The target was a bacterial BspA family leucine-rich repeat surface protein.

Target sequence: MKYKPQTKEELKKLVEDESIYLGDIDTSLITDMSILFYESLRKDFKGIEKWDTSNVKNMQNMFSNAVYFNHNIEKWNVSKVENMGAMFLRCLDFNQPLNDWNVSDVKDMSAMFALAESFNMPLNKWNTCNVFDMRAMFNMALNFN

Starting minibinder sequence: QKYSDYQKELMEELKKFIFEHGLIESIDYDLEALSGEELIDFIYSNAYKAQKRGDDDTAMEVLNFLTDMMA

Computed backbone of the complex, before any changes:
Amino acid sequence: MKYKPQTKEELKKLVEDESIYLGDIDTSLITDMSILFYESLRKDFKGIEKWDTSNVKNMQNMFSNAVYFNHNIEKWNVSKVENMGAMFLRCLDFNQPLNDWNVSDVKDMSAMFALAESFNMPLNKWNTCNVFDMRAMFNMALNFN
Amino acid sequence: QKYSDYQKELMEELKKFIFEHGLIESIDYDLEALSGEELIDFIYSNAYKAQKRGDDDTAMEVLNFLTDMMA
């Protein structure tokens, strides 16, 4: 791997440069991936499936409004993640399996799939016993009235 | 479009927050006049401004308003 960012800011700069292959990034030191691809117009996420997410605690809004994101991330180790709030909010194309994720440490799933119009995968294996906030997790209404 | 009293309170807090953090130059915005989609875009656009200047904490606080309004 060509890159080993030590901070979220270093990782953010690498992902903003679309000439960098995501699979060349060693993410093992990163604990916070919140808002990393927020509003990203990126269409090619090849290599992101190789990311080491085993030390990540926060994925809040990670792909919020990443309207083209639809890459398989089912093999990610999310066992330490505590916050997935709005992680796929308004991910219009996203429809990948997530059922094998160990979400037992997650506390916040609010709006996680809100307006994710294509998402239709089973989540029946998820252990959500520690989740305190599931408000609007699958809300598909575009107006608030 | 009718928003709840809670959503209207959040709109006023949102305007104050983004003004105090220099993301808008005036609080003269009628957010209640926006459709839900326009409101979502307004919130996303301001969080993006904060993110572009390297202020992730402010960006996440702005996005939290959207999550709370949808709840």
């Amino acid at each position: 791997m060509k890159y080993k960012p030590q901070t979220k800011e270093e990782l953010k700069k690498l992902v903003e440069d679309e000439s960098i292959y995501l699979g060349d990034i060693d993410t093992s030191l990163i604990t916070d991936m919140s808002i990393l691809f927020y509003e990203s117009l990126r269409k090619d996420f090849k290599g992101i499936e190789k990311w080491d997410t085993s030390n990540v605690k926060n994925m809040q809004n990670m792909f919020s409004n990443a309207v083209y994101f639809n890459h398989n991330i089912e093999k990610w180790n999310v066992s330490k993640v505590e916050n997935m709030g709005a992680m796929f909010l308004r991910c219009l194309d996203f429809n990948q399996p997530l059922n094998d994720w160990n979400v037992s440490d997650v506390k916040d799933m609010s709006a996680m799939f809100a307006l994710a119009e294509s998402f239709n995968m089973p989540l029946n294996k998820w252990n959500t016993c520690n989740v305190f906030d599931m408000r609007a997790m699958f809300n598909m209404a575009l107006n608030f009235n | 479009q009718k928003y709840s009293d809670y959503q209207k309170e959040l709109m006023e807090e949102l305007k104050k927050f983004i003004f105090e953090h220099g993301l808008i130059e005036s609080i003269d915005y009628d957010l209640e006049a926006l459709s839900g989609e326009e409101l979502i875009d307004f919130i996303y656009s301001n969080a993006y401004k904060a993110q572009k200047r390297g202020d992730d904490d402010t960006a996440m606080e702005v996005l939290n308003f959207l999550t709370d309004m949808m709840a």

Every structure here was computed, and every verdict on binding came from a prediction about the interface rather than a measurement.

Round 1 made the replacement Y48->G in the binder's second helix, where the tyrosine had rested against target Y38. The modelled interaction got stronger, and this design became the template, the best so far and the basis for further changes. The glycine only grazed Y38, while binder M70 traded its packing against target L89 and A114 for N139. Removing the ring may have let the binder settle more comfortably.

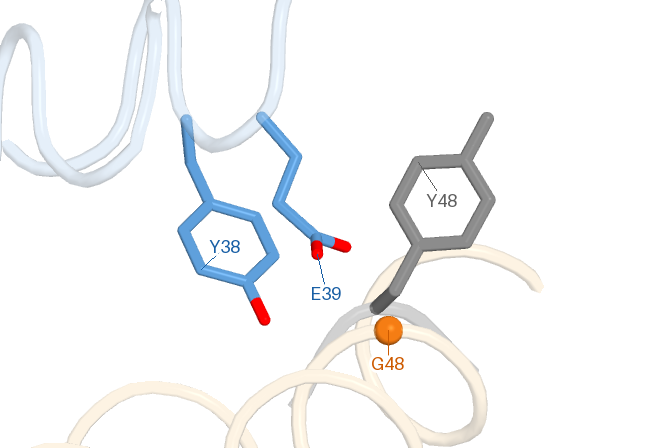
Y48->G is shown beside target Y38 and E39, with the old side chain in gray, the new residue in orange and the target's residues in blue. The close-ups each come from a single predicted structure, whose polar contacts are dashed; the discussion ignores those that don't recur across predictions.

Round 2 tried Q51->K in the same helix, at a glutamine that lightly touched target K12, I35 and Y38. The ranking hardly moved, so the template stayed. The lysine lay against I35 and Y38 but brought its positive charge near K12, and repulsion may have offset the added packing.

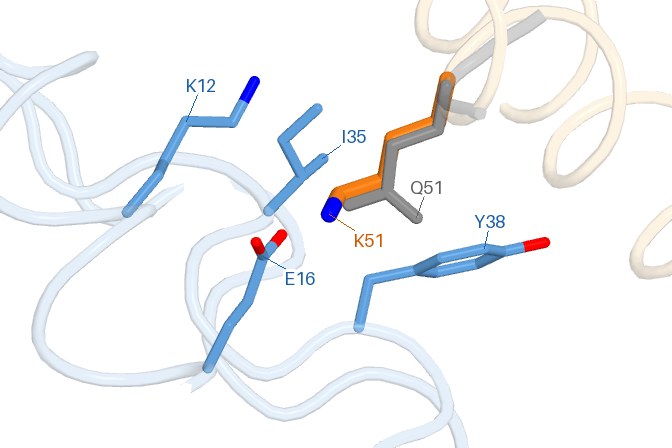
Q51->K is shown with target K12, E16, I35 and Y38.

In round 3, Y44->F removed a hydroxyl from helix 2. The tyrosine had contacted target Y38, E39, S64 and N65, with a hydrogen bond to S64 and a backbone hydrogen bond to Y38. The result was a better predicted binder and became the template. Phenylalanine kept the backbone bond and the packing against Y38 and N65, and now reached target L89 and R90 instead of E39 and S64. A purely nonpolar ring probably suited the leucine and the hydrocarbon stem of the arginine well enough to outweigh the lost hydrogen bond.

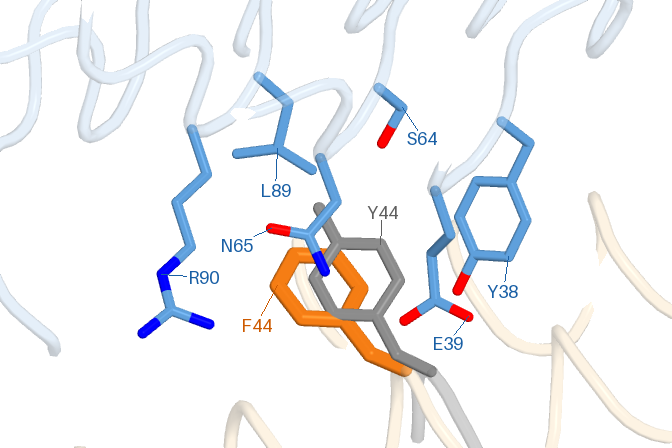
Y44->F is shown among target Y38, E39, S64, N65, L89 and R90.

Round 4 made a double replacement in helix 3, N64->K/M70->L. Binder N64 had only brushed target Q60, while M70 lay against target A114 and L142 and made backbone hydrogen bonds to N139 and N143. The pair ranked better, and both were carried forward. The lysine still made little contact with Q60, and the leucine retained the N139 bond and the L142 packing. These contacts did not explain the gain, and neither replacement could be credited alone.

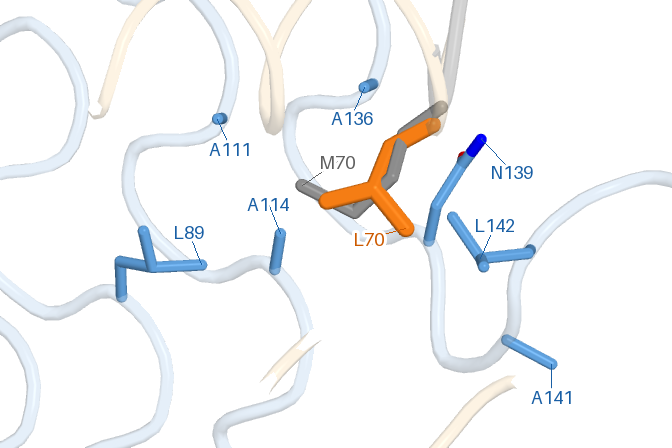
M70->L is shown with nearby target residues, including A114, N139 and L142.

Round 5 tested K2->R in the binder's N-terminal loop, where the lysine skimmed target F144. The modelled interaction was essentially unchanged, and the lysine was kept. Arginine made only glancing contact with target F144 and N145, as might be expected of a conservative change at the rim of an interface.

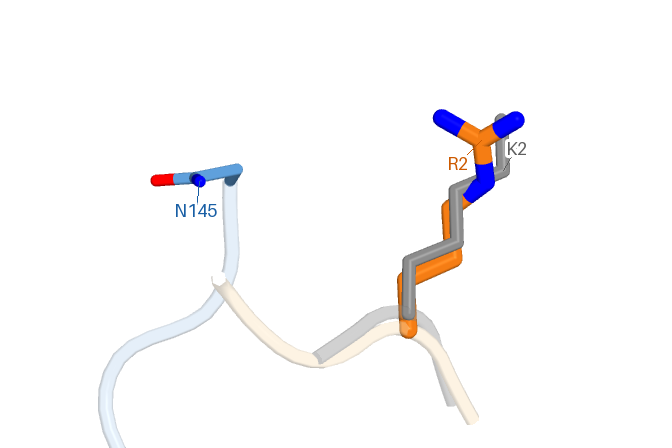
K2->R is shown near target N145.

Round 6 introduced E37->W in helix 2, replacing a glutamate that formed a salt bridge with target R90. This design ranked far worse and was dropped. It could not be placed reliably on the target, so there were no new contacts to read. The replacement both removed a charge and added a large ring, and the ring may have been hard to accommodate beside R90.

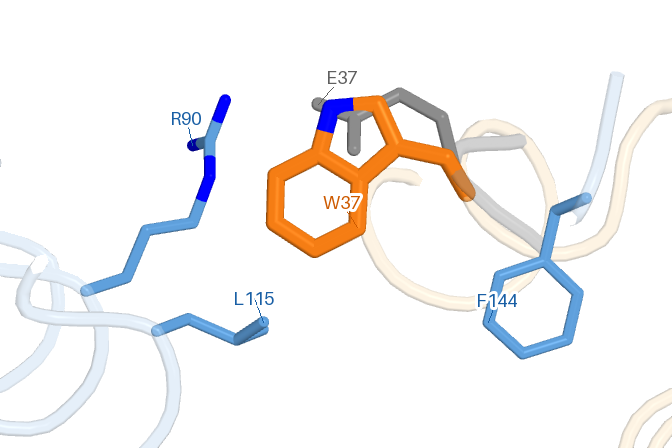
E37->W is shown with target R90, L115 and F144.

Round 7 made K64->R, at the binder lysine that scarcely reached target Q60. It ranked about level with the template, which was retained. The arginine formed salt bridges with target D108 and D133 and a hydrogen bond to S110, but also approached the target's positive R135. Elsewhere, binder L39 and L70 lost their packing against target L142, and binder E37 lost its bridge to R90. Gains and losses may have cancelled. That bridge also appeared dispensable, making tryptophan's bulk the likelier problem in round 6.

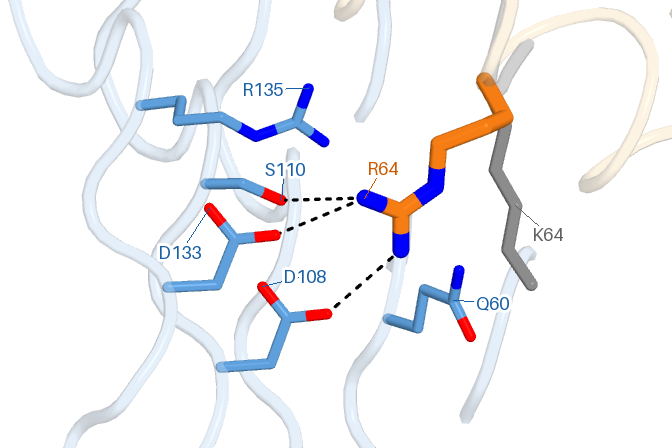
K64->R is shown with target Q60, D108, S110, D133 and R135.

In round 8, M69->H changed a helix 3 methionine that had only marginal contact with target L142. The variant was a far poorer predicted binder and was discarded. No dependable bound arrangement emerged, and the faint original contact did not explain so large a loss. Perhaps the methionine supported the binder's own fold in a way that the more polar histidine could not.

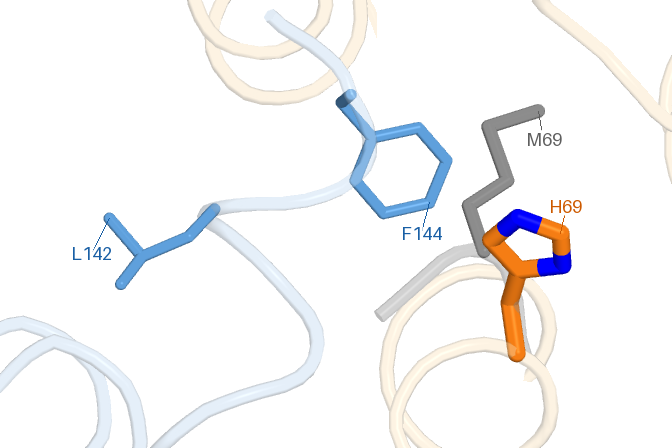
M69->H is shown beside target L142 and F144.

Round 9 tried L63->Y, also in helix 3, where the leucine nestled against target Y38 and N61. The ranking fell sharply, leaving the template in place. The binder's position on the target became uncertain. A plausible reading was that a space suited to leucine could not hold a longer, rigid ring with a polar tip.

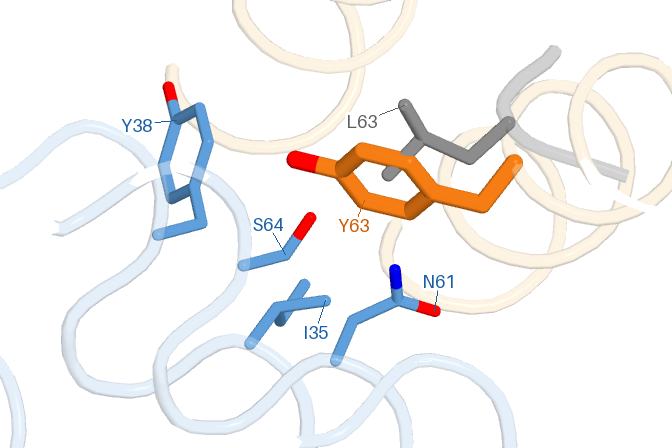
L63->Y is shown with target I35, Y38, N61 and S64.

Round 10 made A47->W at a helix 2 alanine that sat against target Y38. The modelled interaction got much weaker, and the alanine stayed. No convincing complex was predicted. Where a side chain as short as alanine reaches the target, the helix is already close, so tryptophan probably held the surfaces apart.

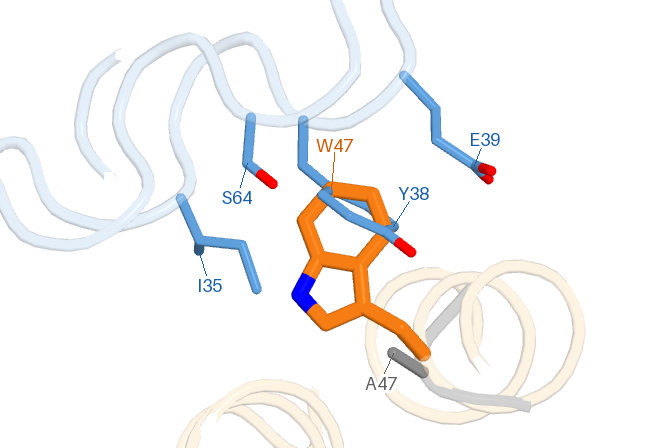
A47->W is laid onto the earlier design's pose, with target I35, Y38, E39 and S64.

Round 11 restored a starting residue with G48->Y, where the glycine lay just within reach of target Y38 and E39. It ranked far worse and was not kept. The tyrosine packed against both, while binder Q51 lost its packing against Y38 and gained a hydrogen bond to the backbone of target I35. Binder M60 also lost contact with target S34 and Q60. In keeping with round 1, the ring seemed to gain local contact at the expense of the wider fit.

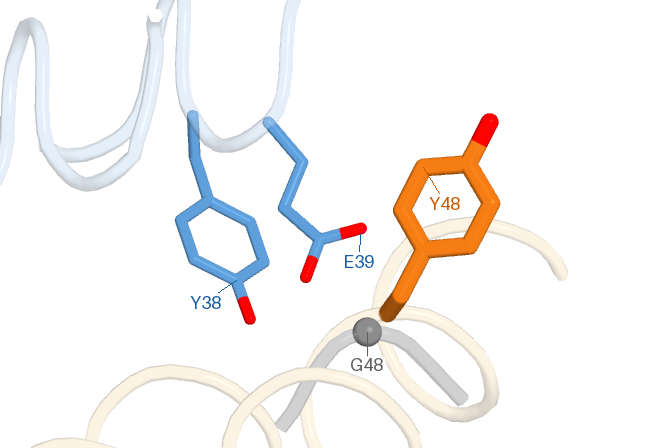
G48->Y is shown beside target Y38 and E39.

Round 12 tested F44->L. The binder's phenylalanine had touched target Y38, N65, L89 and R90, with a backbone hydrogen bond to Y38. Leucine gave a poorer predicted binder, so the ring remained. The new residue kept those contacts except L89, which binder L66 now touched, and the bridge from binder E37 to R90 disappeared. A broad, flat ring probably filled this site more fully.

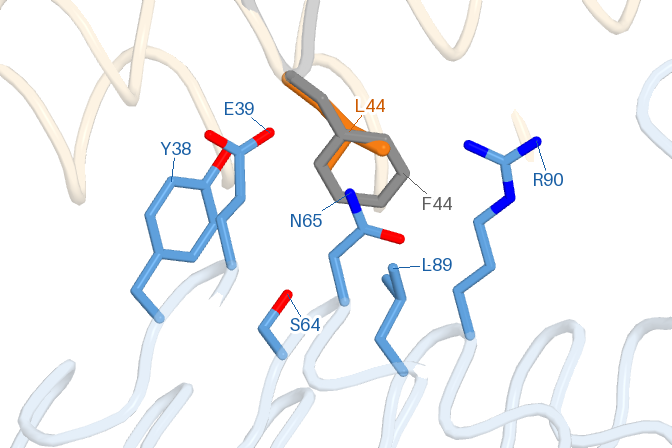
F44->L is shown among target Y38, E39, S64, N65, L89 and R90.

Round 13 combined G48->W/Q51->Y. The glycine had grazed target Y38 and E39, and the glutamine by now rested on target I35 and Y38. The modelled interaction weakened, and neither replacement was adopted. Tryptophan lay against Y38 and E39, while tyrosine kept the glutamine's partners and added target K12. The loss fitted the idea that a ring at binder position 48 was unwelcome, although the effects of the two replacements could not be separated.

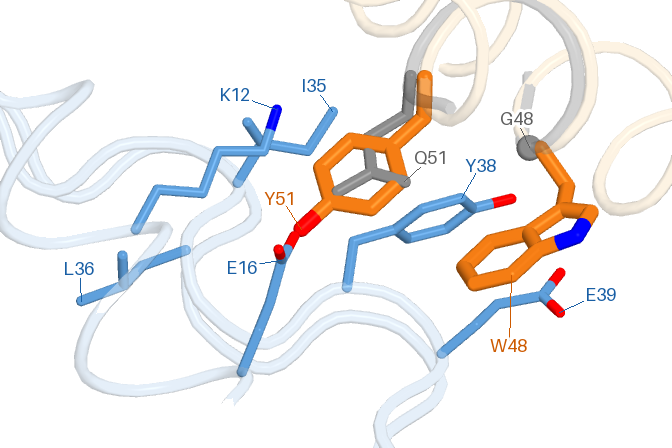
G48->W/Q51->Y is shown with target K12, E16, I35, L36, Y38 and E39.

In round 14, Q51->V replaced the same glutamine, still lying against target I35 and Y38. This design ranked better and became the template. Valine kept both partners, while binder L66 gained contact with target L89 and binder A47 lost its packing against Y38. A compact nonpolar side chain probably matched the isoleucine and the aromatic ring without bringing along glutamine's amide or lysine's charge.

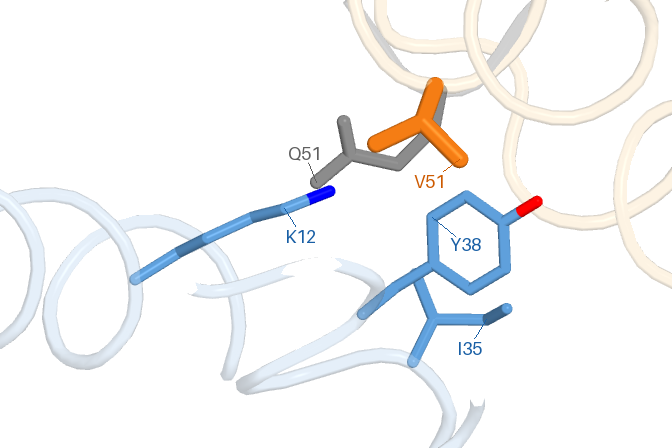
Q51->V is shown with target K12, I35 and Y38.

Round 15 paired Q1->L/L70->V. Binder Q1 had no consistent contact with the target, whereas L70 touched target L142 and made a backbone hydrogen bond to N139. The predicted interaction became much weaker, and the template stood. The new leucine only brushed target N145, and the valine kept the N139 bond but lay against target F144 instead of L142. Valine's shorter reach and lower preference for helices offered a possible explanation, though the change at position 1 could also have contributed.

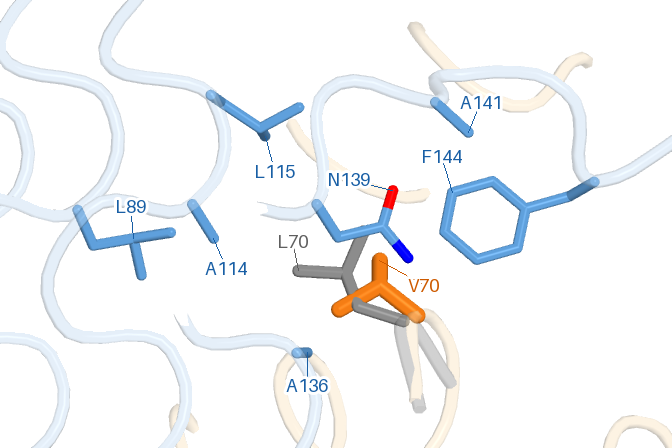
L70->V is shown with surrounding target residues, including A114, N139 and F144.

Round 16 made D41->W/F44->E in helix 2. The aspartate had formed a salt bridge with target R90, and the phenylalanine had sat among target Y38, N65, L89 and R90. The outcome was a much poorer predicted binder, which was set aside. It had no trustworthy placement on the target. Exchanging the bridging acid for a bulky ring, putting a charge beside L89, or both could have been responsible.

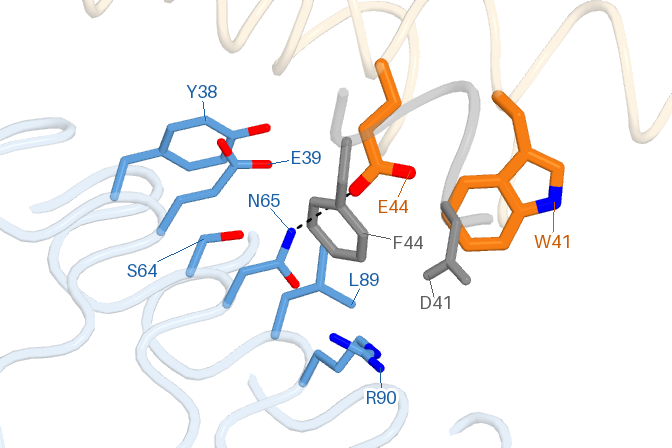
D41->W/F44->E is shown with target Y38, E39, S64, N65, L89 and R90.

Round 17 tried K2->H/L70->D. The lysine had lightly touched target F144 and N145, and the leucine had packed against target L142, with its backbone hydrogen bond to N139. The pair ranked far worse and was dropped. The bound arrangement was too uncertain to interpret. A carboxylate beside nonpolar L142 seemed the likelier cause, but neither replacement was tested alone.

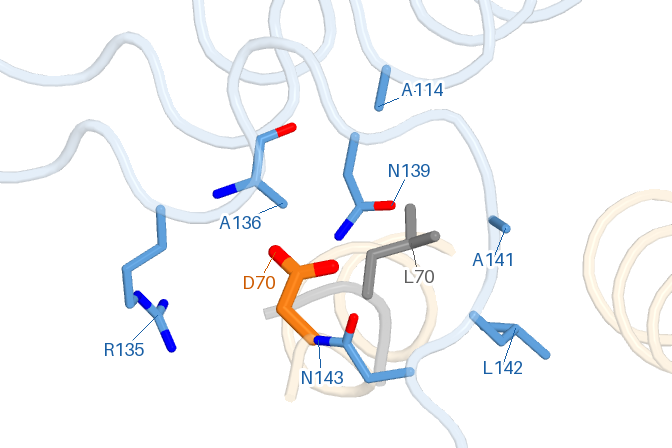
L70->D is laid onto the earlier design's pose, near target residues including A114, R135, N139 and L142.

The best design overall was the template from round 14, carrying Y44->F/Y48->G/Q51->V/N64->K/M70->L. It ranked far better than the starting design, and its interface was predicted with confidence.

Final sequence: QKYSDYQKELMEELKKFIFEHGLIESIDYDLEALSGEELIDFIFSNAGKAVKRGDDDTAMEVLKFLTDMLA

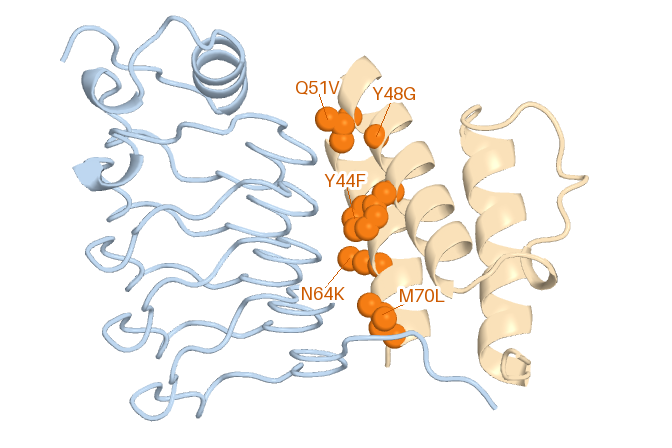
The whole final complex is shown with the target in pale blue, the binder in pale orange and the side chains that differ from the start as orange spheres.

Taken together, the predictions favored a binder whose second and third helices laid closely fitting nonpolar side chains on the target. On helix 2, that meant phenylalanine rather than tyrosine or leucine at position 44, among target Y38, N65, L89 and R90, along with glycine at 48 and a compact valine at 51 against target I35 and Y38. On helix 3, the best design placed M60 against target S34, I35 and Q60, L63 against Y38 and N61, L66 against L89, and L70 against L142, although position 70 was only ever changed alongside another. Salt bridges accompanied this packing, from binder D41 to target R90, D56 to K8 and K12, and D68 to R135, but none of these was tested in isolation.

The predictions disfavored large rings at binder positions 37, 47, 48 and 63, and histidine at 69. Paired replacements also suggested avoiding an acid at 44 or 70 and valine at 70. Exchanging lysine for arginine at 2 or 64 made little difference, even when new salt bridges formed. On this target, the predictions rewarded side chains of suitable size and polarity more consistently than they rewarded added contacts.